Target, a pseudouridine synthase from Cellvibrionaceae (possibly one domain of it): MTAVLSILSAIETELKSTQLWSEQRPSDEALASSQPFCIDTLTLPQWIQFVLLERLKHMIKLDTPLPAQCGVAPMAEEYFKPTNDGQRLIALLNELDQVLSRQTTR

Starting binder, a 118-residue nanobody: QVKLEESGGGLVQAGGSLRLSCAASGSTSSIDSMGWFRQAPGKEREFVADINLGDGSTYYADSVKGRFTIYRDNYKNTVYLQMNSLKPEDTAVYYCNALIEFDLREYWGQGTQVTVSS

In silico complex, binder last:
């Protein structure tokens, strides 16, 4: 739990320091996309900020089991591939994926 | 897209039992876990129980351990919550929840009312 929260905080800091943090929330319509990762309506940094971070923090607040599988790091690798940047964000997302994988909440 | 349909709620006397059902339809092969939350009037929604559809692991809130059992139909995308030894404080709207693997999409049912009288 604490380890997950620390990683989420580091991801937020990284998004802000690399100017990927948005000051405006996407529309409810965009956030309600039925496509994986809201790929039709959001950029990946927007999805991380408004879906991933919010959802995981809410799950922790409610003492809900965290997901056993999360595939965010591979998506970030593809997103940043053309520009070859985002390396620290990708590393943080890999840490998150590792902490979440194969966990039980008992 | 996933749709969740709850059933089985109702009125029951304290000490009684109810079984809730949640049937999932649509793109169900991508569901990582299904579970139940509940919300009493004026209170925040709270976690009740969850089952992972991959390995069958179950998880319960402390307030329901030993009284509630979550399980699934092996051949249907249906999850059940057996609620035994019901108490007035179990009175709430119960919501089915499904979590999609990898990208954390959530789907919610419409809710089913459970009322436990003394």
């Amino acid at each position: 739990m604490t380890a997950v929260l620390s990683i989420l905080s580091a991801i937020e800091t990284e998004l802000k320091s690399t100017q990927l943090w948005s000051e405006q929330r996407p529309s409810d319509e965009a956030l309600a996309s039925s496509q994986p990762f809201c790929i039709d309506t959001l950029t990946l940094p927007q999805w991380i900020q408004f879906v991933l971070l919010e959802r995981l923090k809410h799950m922790i607040k409610l003492d809900t089991p965290l997901p056993a599988q999360c595939g965010v790091a591979p998506m970030a690798e593809e997103y940043f591939k053309p520009t070859n940047d985002g390396q620290r964000l990708i590393a943080l997302l890999n840490e998150l994926d590792q902490v979440l994988s194969r966990q039980t909440t008992r | 897209q996933v749709k969740l349909e709850e059933s089985g709620g109702g009125l029951v006397q304290a000490g009684g039992s109810l079984r809730l059902s949640c049937a999932a339809s649509g793109s169900t092969s991508s569901i990582d876990s299904m579970g139940w939350f509940r919300q009493a009037p004026g209170k925040e929604r709270e976690f009740v129980a969850d089952i992972n559809l991959g390995d069958g692991s179950t998880y319960y809130a402390d307030s329901v351990k030993g009284r509630f059992t979550i399980y699934r139909d092996n051949y249907k995308n249906t999850v059940y919550l057996q609620m035994n030894s019901l108490k007035p404080e179990d009175t709430a709207v119960y919501y089915c929840n499904a979590l999609i693997e990898f990208d954390l999409r959530e789907y919610w049912g419409q809710g089913t009312q459970v009322t436990v009288s003394s």

The site on the target combines a helical surface, including Trp47, Leu52, Arg55 and Met59, with loops at Ser33 to Phe37 and Asp63 to Gly71. The nanobody meets it mostly through CDR3, while its framework Phe37 and Phe47 and CDR2 Tyr59 cover the target's Thr64 and Pro65.

Every structure here is a computer model, and every effect on binding is predicted from those models rather than measured. Numbering is sequential along each chain, with no antibody scheme. Mutations are always in the nanobody, and each mutant is built from and compared with the working design, the best one so far.

## Mutant 1: Arg105Phe

Arg105 in CDR3 hydrogen-bonds to the backbone of target Ser34. In the Arg105Phe mutant, the predicted bond with the target is far weaker than in the working design. No reliable pose emerges, but a bulky ring with no hydrogen-bond donor plausibly suits this polar loop poorly.

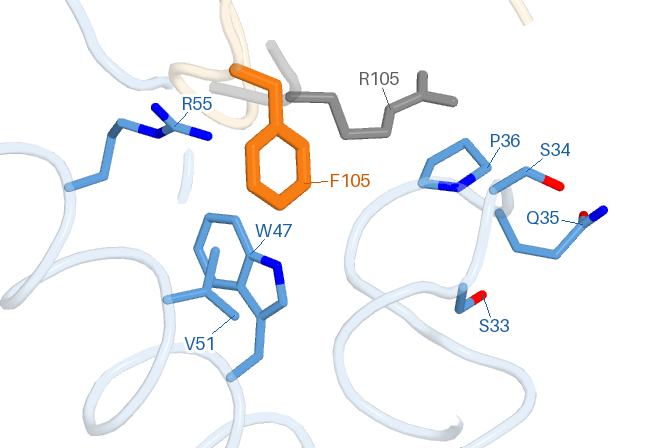
Arg105Phe near target Ser34 and Arg55, with the old side chain gray, the new one orange and target residues blue. In every panel, a dashed line is a polar contact in that particular model; the description keeps to bonds found in a majority of the models.

## Mutant 2: Asp32Gly and Leu99Ile

Asp32 in CDR1 grazes target Pro67 and Ala68, and Leu99 in CDR3 rests against target Met59 and Pro67. Predicted binding under this pair is impaired. The model cannot place the mutant with confidence. Isoleucine's earlier branch may fit that hydrophobic patch less well, though the glycine could also be responsible.

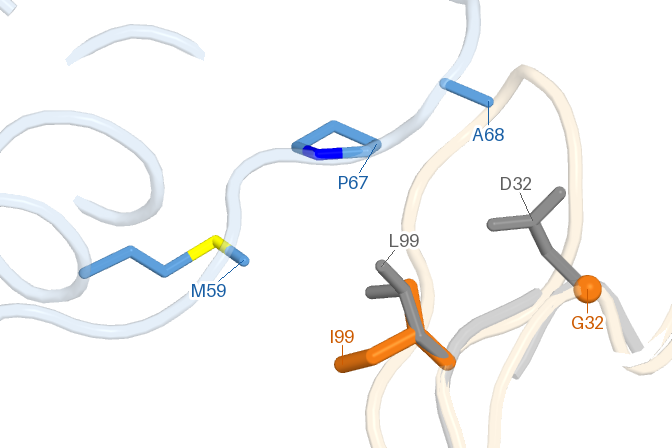
Leu99Ile and Asp32Gly beside target Met59, Pro67 and Ala68.

## Mutant 3: Asp50Thr and Arg105Lys

Asp50 in CDR2 brushes target Pro65, while Arg105 holds the backbone of target Ser34. This mutant is predicted to be affinity-lowering. Its pose is uncertain, so contacts offer no explanation, and the two mutations cannot be separated.

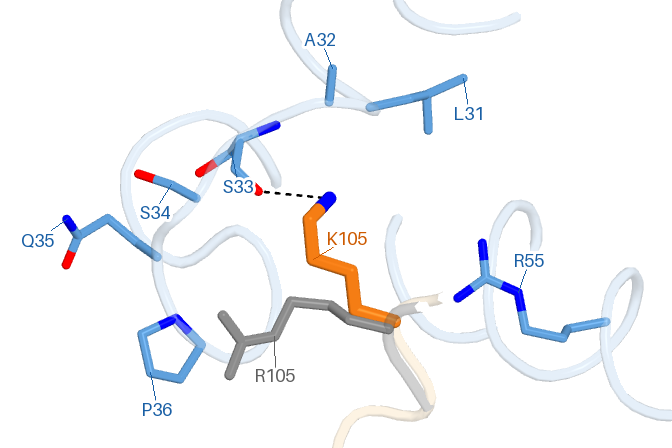
Arg105Lys near target Ser33, Ser34 and Gln35.

## Mutant 4: Asp32Tyr and Asp50Gly

Both aspartates make only marginal contact, Asp32 with target Pro67 and Ala68, and Asp50 with target Pro65. The modelled bond is weaker than in the working design. There is no trustworthy pose to inspect; tyrosine might crowd the target loop, or glycine might leave a gap.

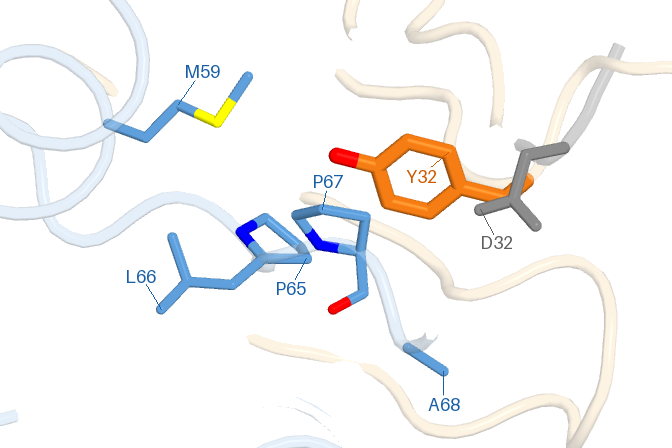
Asp32Tyr near target Pro67 and Ala68.

## Mutant 5: Phe102Leu and Asp103Asn

In CDR3, Phe102 lies against target Gln69 and Gly71 and shares a backbone-to-backbone hydrogen bond with Gly71. Asp103 touches target Phe37 and hydrogen-bonds to its backbone. Computed binding is severely impaired, and the docking becomes uncertain. The pair removes both an aromatic ring and a charged acceptor, and either could matter.

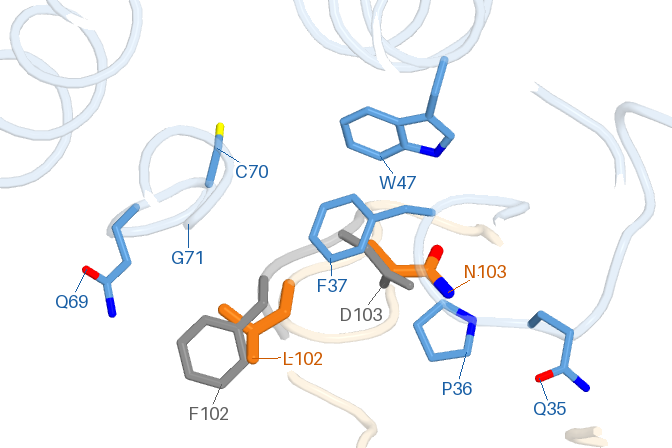
Asp103Asn and Phe102Leu among target Phe37, Gln69 and Gly71.

## Mutant 6: Tyr59Leu and Asp103Leu

Tyr59 sits against target Pro65, and Asp103 binds the backbone of target Phe37. The mutant is predicted to lower affinity sharply, with no dependable pose. Leucine can reproduce neither the aspartate's hydrogen bond nor a flat ring against proline, so both mutations are suspects.

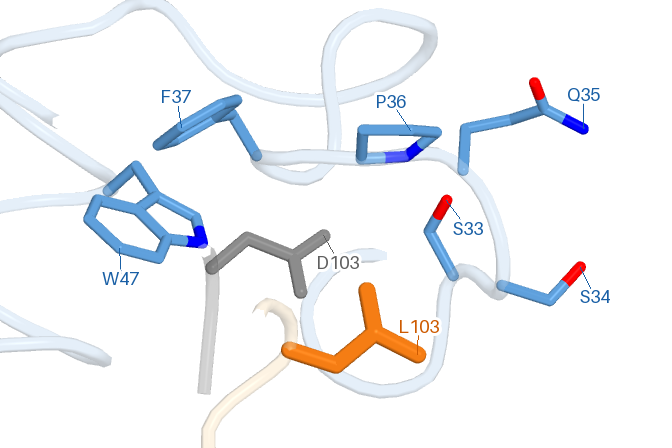
Asp103Leu near target Pro36 and Phe37.

## Mutant 7: Ile100Asn and Arg105Thr

Ile100 in CDR3 has no consistent target contact, and Arg105 reaches the backbone of target Ser34. Here the predicted bond is stronger than in the working design, and both mutations are carried forward.

Asn100 also stays off the target, and Thr105 merely grazes target Arg55. Their neighbors change, however. Glu101 gains contact with target Pro67 and a hydrogen bond to the Ala68 backbone, Phe102 trades target Gln69 for Phe37, and Asp103 loses its hydrogen bond. CDR3 seems to settle differently, though neither mutation can be credited alone.

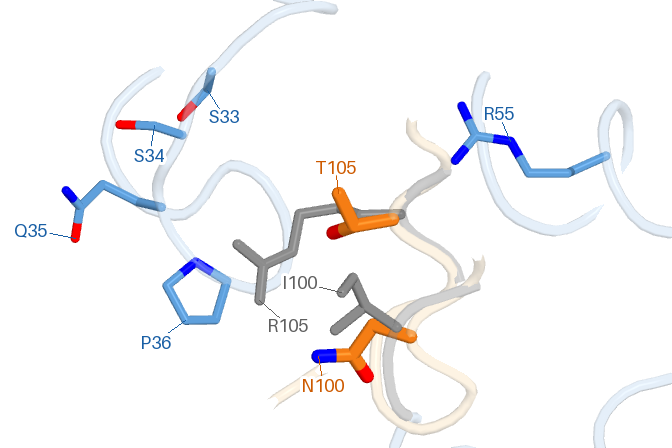
Arg105Thr and Ile100Asn, with target Ser34 and Arg55.

## Mutant 8: Leu99Val and Phe102Val

Leu99 touches target Met59, and Phe102 contacts target Phe37 and Gly71, keeping its backbone bond to the latter. Modelled binding is heavily impaired, and no convincing pose is found. Valine probably falls short of the target at one or both positions.

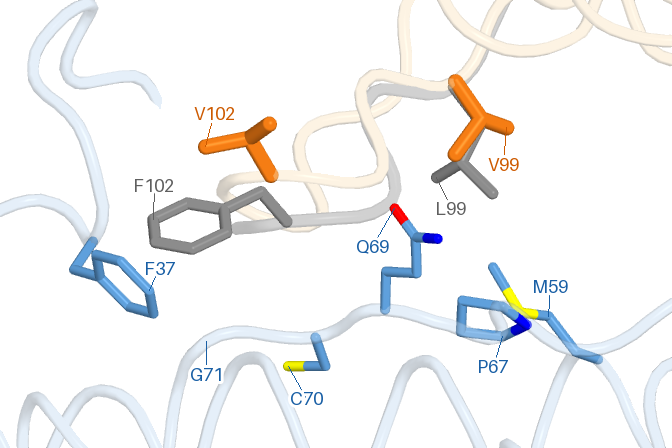
Phe102Val and Leu99Val laid onto the earlier design's pose, near target Phe37, Met59 and Gly71.

## Mutant 9: Tyr59Phe

Tyr59 now contacts target Pro65, Thr105 and Arg106, and hydrogen-bonds to the backbone of that arginine. Tyr59Phe is predicted to be roughly affinity-preserving and is not adopted. Phe59 keeps target Pro65 and Arg106 but loses the hydrogen bond and the threonine contact, suggesting that the hydroxyl contributes little.

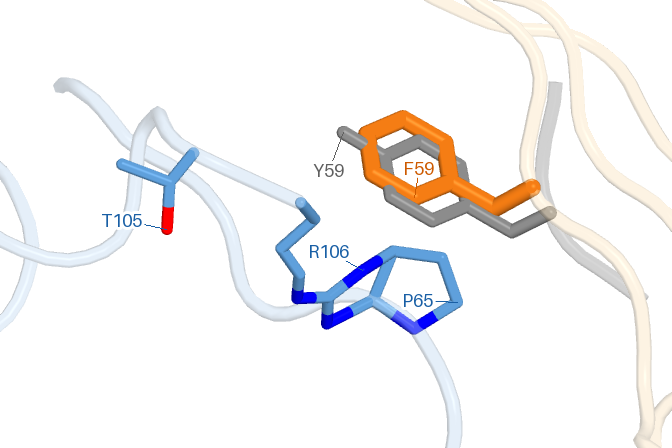
Tyr59Phe beside target Pro65, Thr105 and Arg106.

## Mutant 10: Leu104Ile

Leu104 in CDR3 occupies a hydrophobic pocket formed by target Trp47, Leu52, Leu56, Pro67 and Cys70, and its backbone hydrogen-bonds to target Arg55. With Leu104Ile, the computed bond is stronger, and the mutation joins the working design.

Ile104 keeps the hydrogen bond and exchanges contact with target Trp47 for contact with Arg55. Asp103 recovers its bond to target Phe37, Glu101 leans on target Ala68, and Glu106 meets target Met59 while losing its salt bridge to Arg55. The branch close to the backbone may seat the whole loop better.

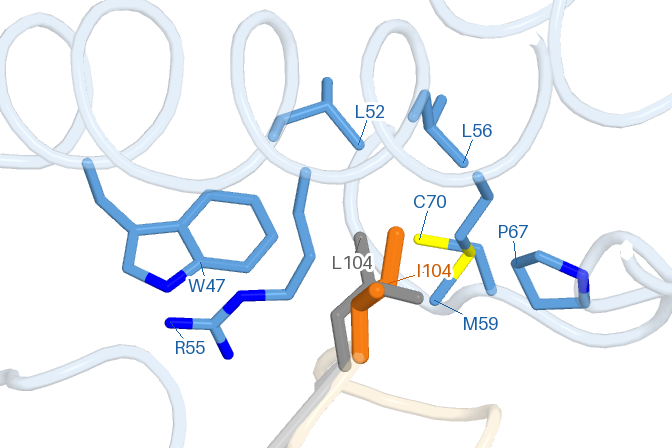
Leu104Ile among target Trp47, Leu52, Arg55, Leu56, Pro67 and Cys70.

## Mutant 11: Asn52Glu and Phe102Leu

Asn52 in CDR2 makes no lasting target contact, while Phe102 engages target Phe37 and Gly71. Predicted binding is greatly impaired. Glu52 stays clear of the target, and Leu102 keeps the same partners and backbone bond, so the contacts don't explain the drop. Leucine may cover them less well than a ring, but the added charge cannot be excluded.

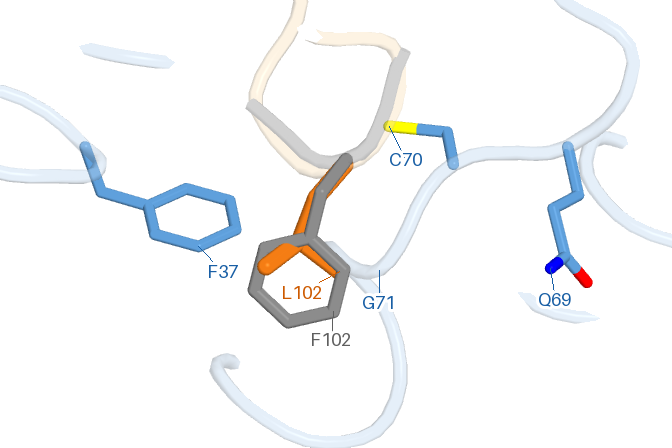
Phe102Leu beside target Phe37 and Gly71.

## Mutant 12: Leu99Phe and Glu101Asp

Leu99 now only skims target Met59 and Pro67. Glu101 contacts target Pro67 and Ala68 and bonds to the Ala68 backbone. The pair is predicted to be affinity-lowering.

Phe99 makes fuller contact with both partners, and Asp101 keeps the hydrogen bond but no longer nestles against Ala68. Asp103 loses its hydrogen bond, Ile104 swaps target Leu56 for Trp47, and Glu106 leaves target Met59 and regains its salt bridge. A local gain may come at the expense of the loop's overall fit.

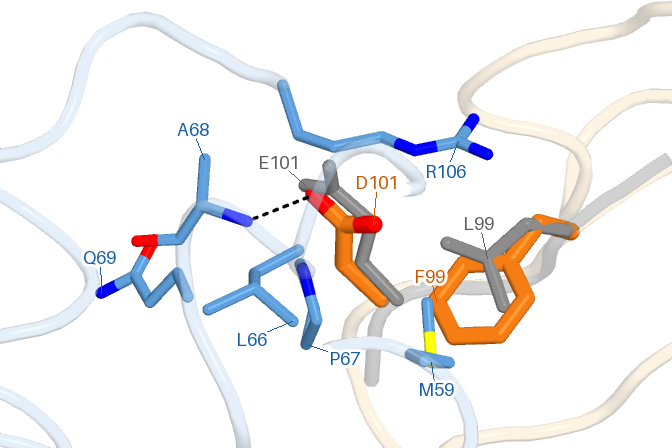
Glu101Asp and Leu99Phe near target Met59, Pro67 and Ala68.

## Mutant 13: Asp103Glu and Glu106Asp

Asp103 bonds to the backbone of target Phe37, and Glu106 in CDR3 lies against target Met59. The predicted bond with the target is much weaker than in the working design, and the pose is unresolved. Both charges are conserved, which suggests that side-chain length matters at one or both positions.

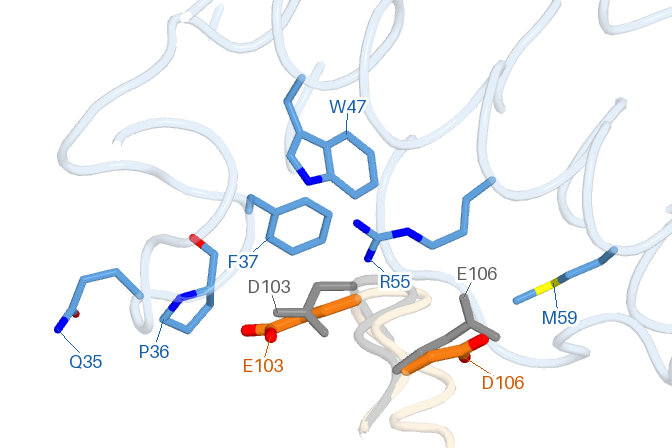
Asp103Glu and Glu106Asp laid onto the earlier design's pose, near target Phe37, Arg55 and Met59.

## Mutant 14: Glu101Asn

Glu101 touches target Pro67 and Ala68, with a hydrogen bond to the Ala68 backbone. Modelled binding under Glu101Asn is essentially preserved, and the working design stays as it is. Asn101 retains both contacts without the hydrogen bond, so neither that bond nor the charge appears essential.

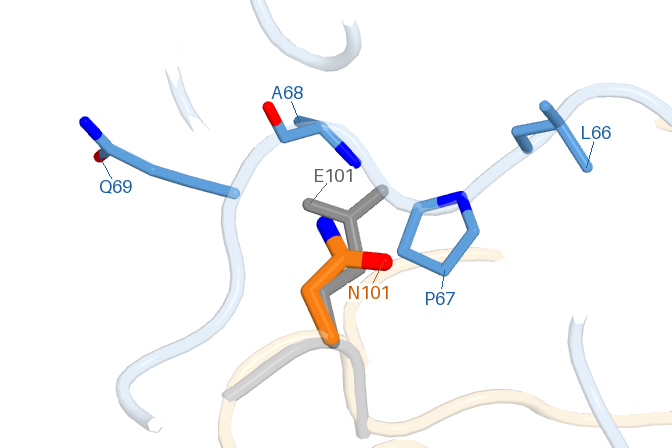
Glu101Asn beside target Pro67 and Ala68.

## Mutant 15: Tyr59Phe and Thr105Lys

In the current model, Tyr59 contacts target Pro65, and the nanobody's Thr105 just reaches target Arg55. This mutant is predicted to be affinity-enhancing, and both mutations are kept.

Phe59 adds contact with target Arg106, and Lys105 hydrogen-bonds to the backbone of target Ser33. Since Tyr59Phe alone was about neutral on an earlier background, lysine is the likelier contributor. That would also point toward Asp50Thr as the problem in mutant 3, although the backgrounds differ.

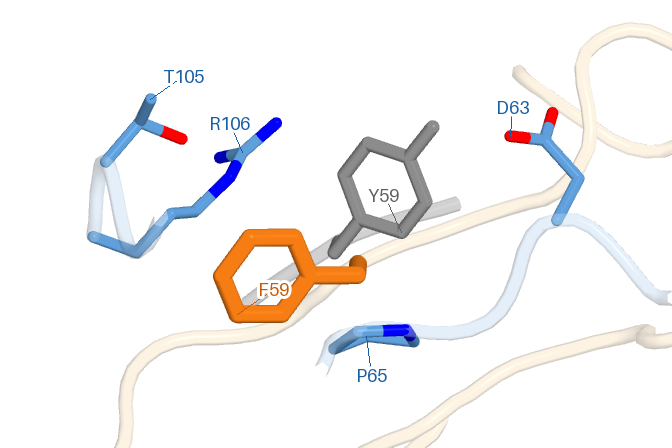
Tyr59Phe near target Pro65 and Arg106.

## Mutant 16: Glu101Asn

On the updated design, Glu101 contacts target Pro67 and bonds to the Ala68 backbone. With asparagine, the computed bond is about as strong as before, so glutamate stays. Asn101 keeps Pro67 and bonds to the backbone of target Arg106 instead, while Asp50 gains target Arg106 and Leu99 gains target Pro67. These polar arrangements seem largely interchangeable.

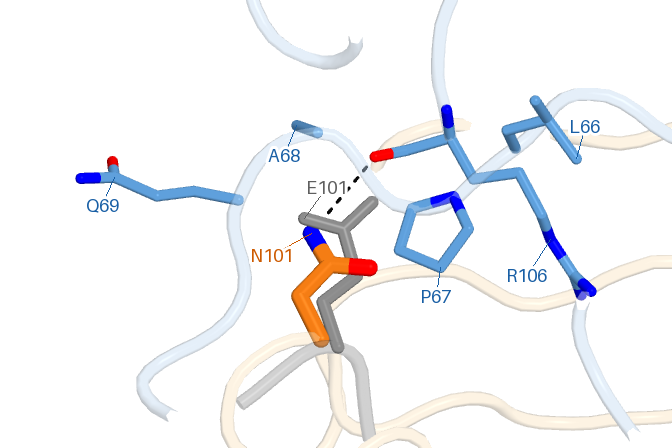
Glu101Asn near target Pro67, Ala68 and Arg106.

## Mutant 17: Ser57Gly and Glu101Trp

Ser57 in CDR2 has no regular target contact, and Glu101 still engages target Pro67 and the Ala68 backbone. Predicted binding is improved, and the pair enters the working design.

Gly57 remains off the target. Trp101 gives up the hydrogen bond but spreads across target Pro67, Ala68 and Gln69. Leu99 gains target Pro67, Ile104 trades target Leu56 for Trp47, and Phe59 loses target Arg106. The broad indole covering the loop is the likely benefit, though it is not tested without Gly57.

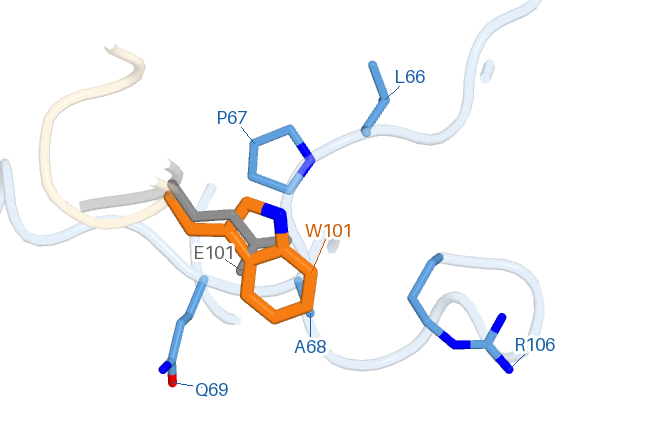
Glu101Trp beside target Pro67, Ala68 and Gln69.

## Mutant 18: Phe59Asn and Leu99Val

Phe59 rests on target Pro65, and Leu99 touches target Met59 and Pro67. The mutant is predicted to be strongly affinity-lowering. Asn59 still reaches the proline, but Val99 loses consistent contact with the target. Valine looks too short, and replacing a ring with a small amide may add to the cost.

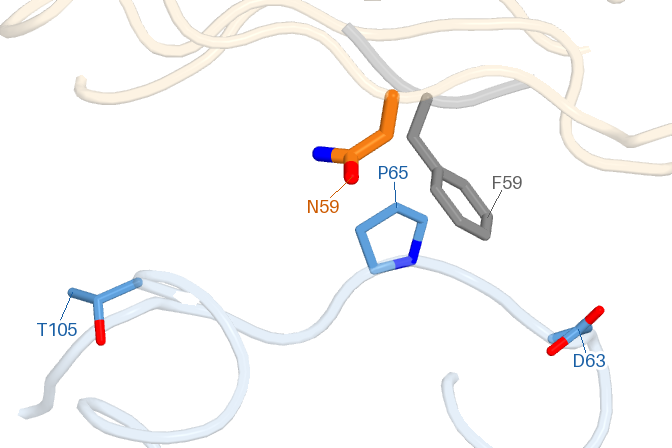
Phe59Asn beside target Pro65.

## Mutant 19: Asp103Ser and Ile104Phe

Asp103 holds the backbone of target Phe37. Ile104 sits among target Trp47, Arg55, Pro67 and Cys70, with its backbone bonded to Arg55. The modelled bond is far weaker than in the working design, and no pose is credible. Serine may not reach its partner, phenylalanine may overfill the pocket, or both.

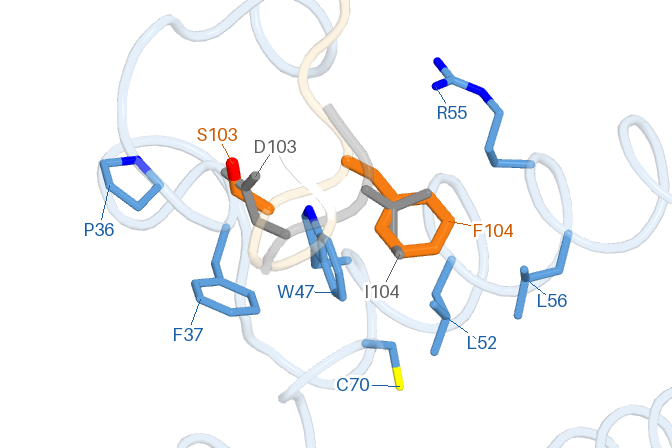
Ile104Phe and Asp103Ser near target Phe37, Trp47, Arg55 and Cys70.

## What this target wants

The best design is mutant 17, which carries Ser57Gly, Tyr59Phe, Ile100Asn, Glu101Trp, Leu104Ile and Arg105Lys relative to the start. It has a confidently modelled interface and is predicted to bind far better than the starting nanobody.

Final sequence: QVKLEESGGGLVQAGGSLRLSCAASGSTSSIDSMGWFRQAPGKEREFVADINLGDGGTFYADSVKGRFTIYRDNYKNTVYLQMNSLKPEDTAVYYCNALNWFDIKEYWGQGTQVTVSS

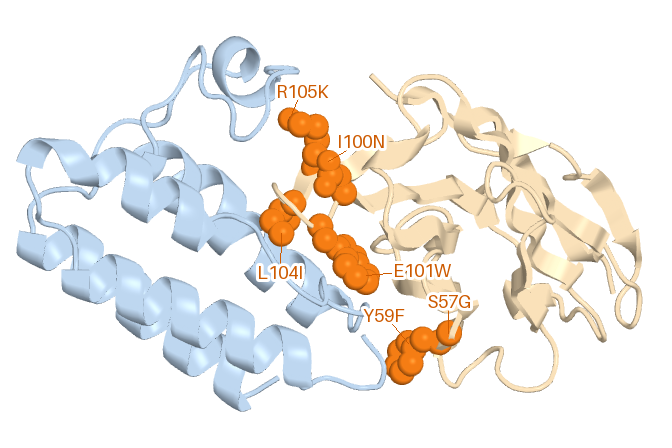
The whole final complex, with the target pale blue, the nanobody pale orange and side chains that differ from the start as orange spheres.

The predictions favor a CDR3 that combines hydrophobic packing with hydrogen bonds to the target's backbone. Isoleucine at 104, the one substitution that helps on its own, suits the pocket by target Trp47, Pro67 and Cys70. Leu99 covers target Met59 and Pro67, Phe102 meets target Phe37 and Gly71, and Asp103 bonds to the target Phe37 backbone. Every mutant that changes 99, 102 or 103 is predicted to bind worse, though each carries a second mutation.

Position 101 is more permissive, accepting glutamate or asparagine, with tryptophan in the best design. At 105, the models favor lysine reaching the target's Ser33 loop, and they tolerate threonine. Glu106 supplies a salt bridge to target Arg55. Outside CDR3, they favor an aromatic at 59 against target Pro65, with or without a hydroxyl. The nanobody's Phe37, Phe47 and Asp50 line the target stretch from Leu62 to Pro65, and its Glu44 pairs with target Lys61.

The clearest thing to avoid is phenylalanine at 105. The paired mutants also argue against shrinking 99 or 102, replacing Asp103, shortening Glu106, enlarging 104 or removing the ring at 59.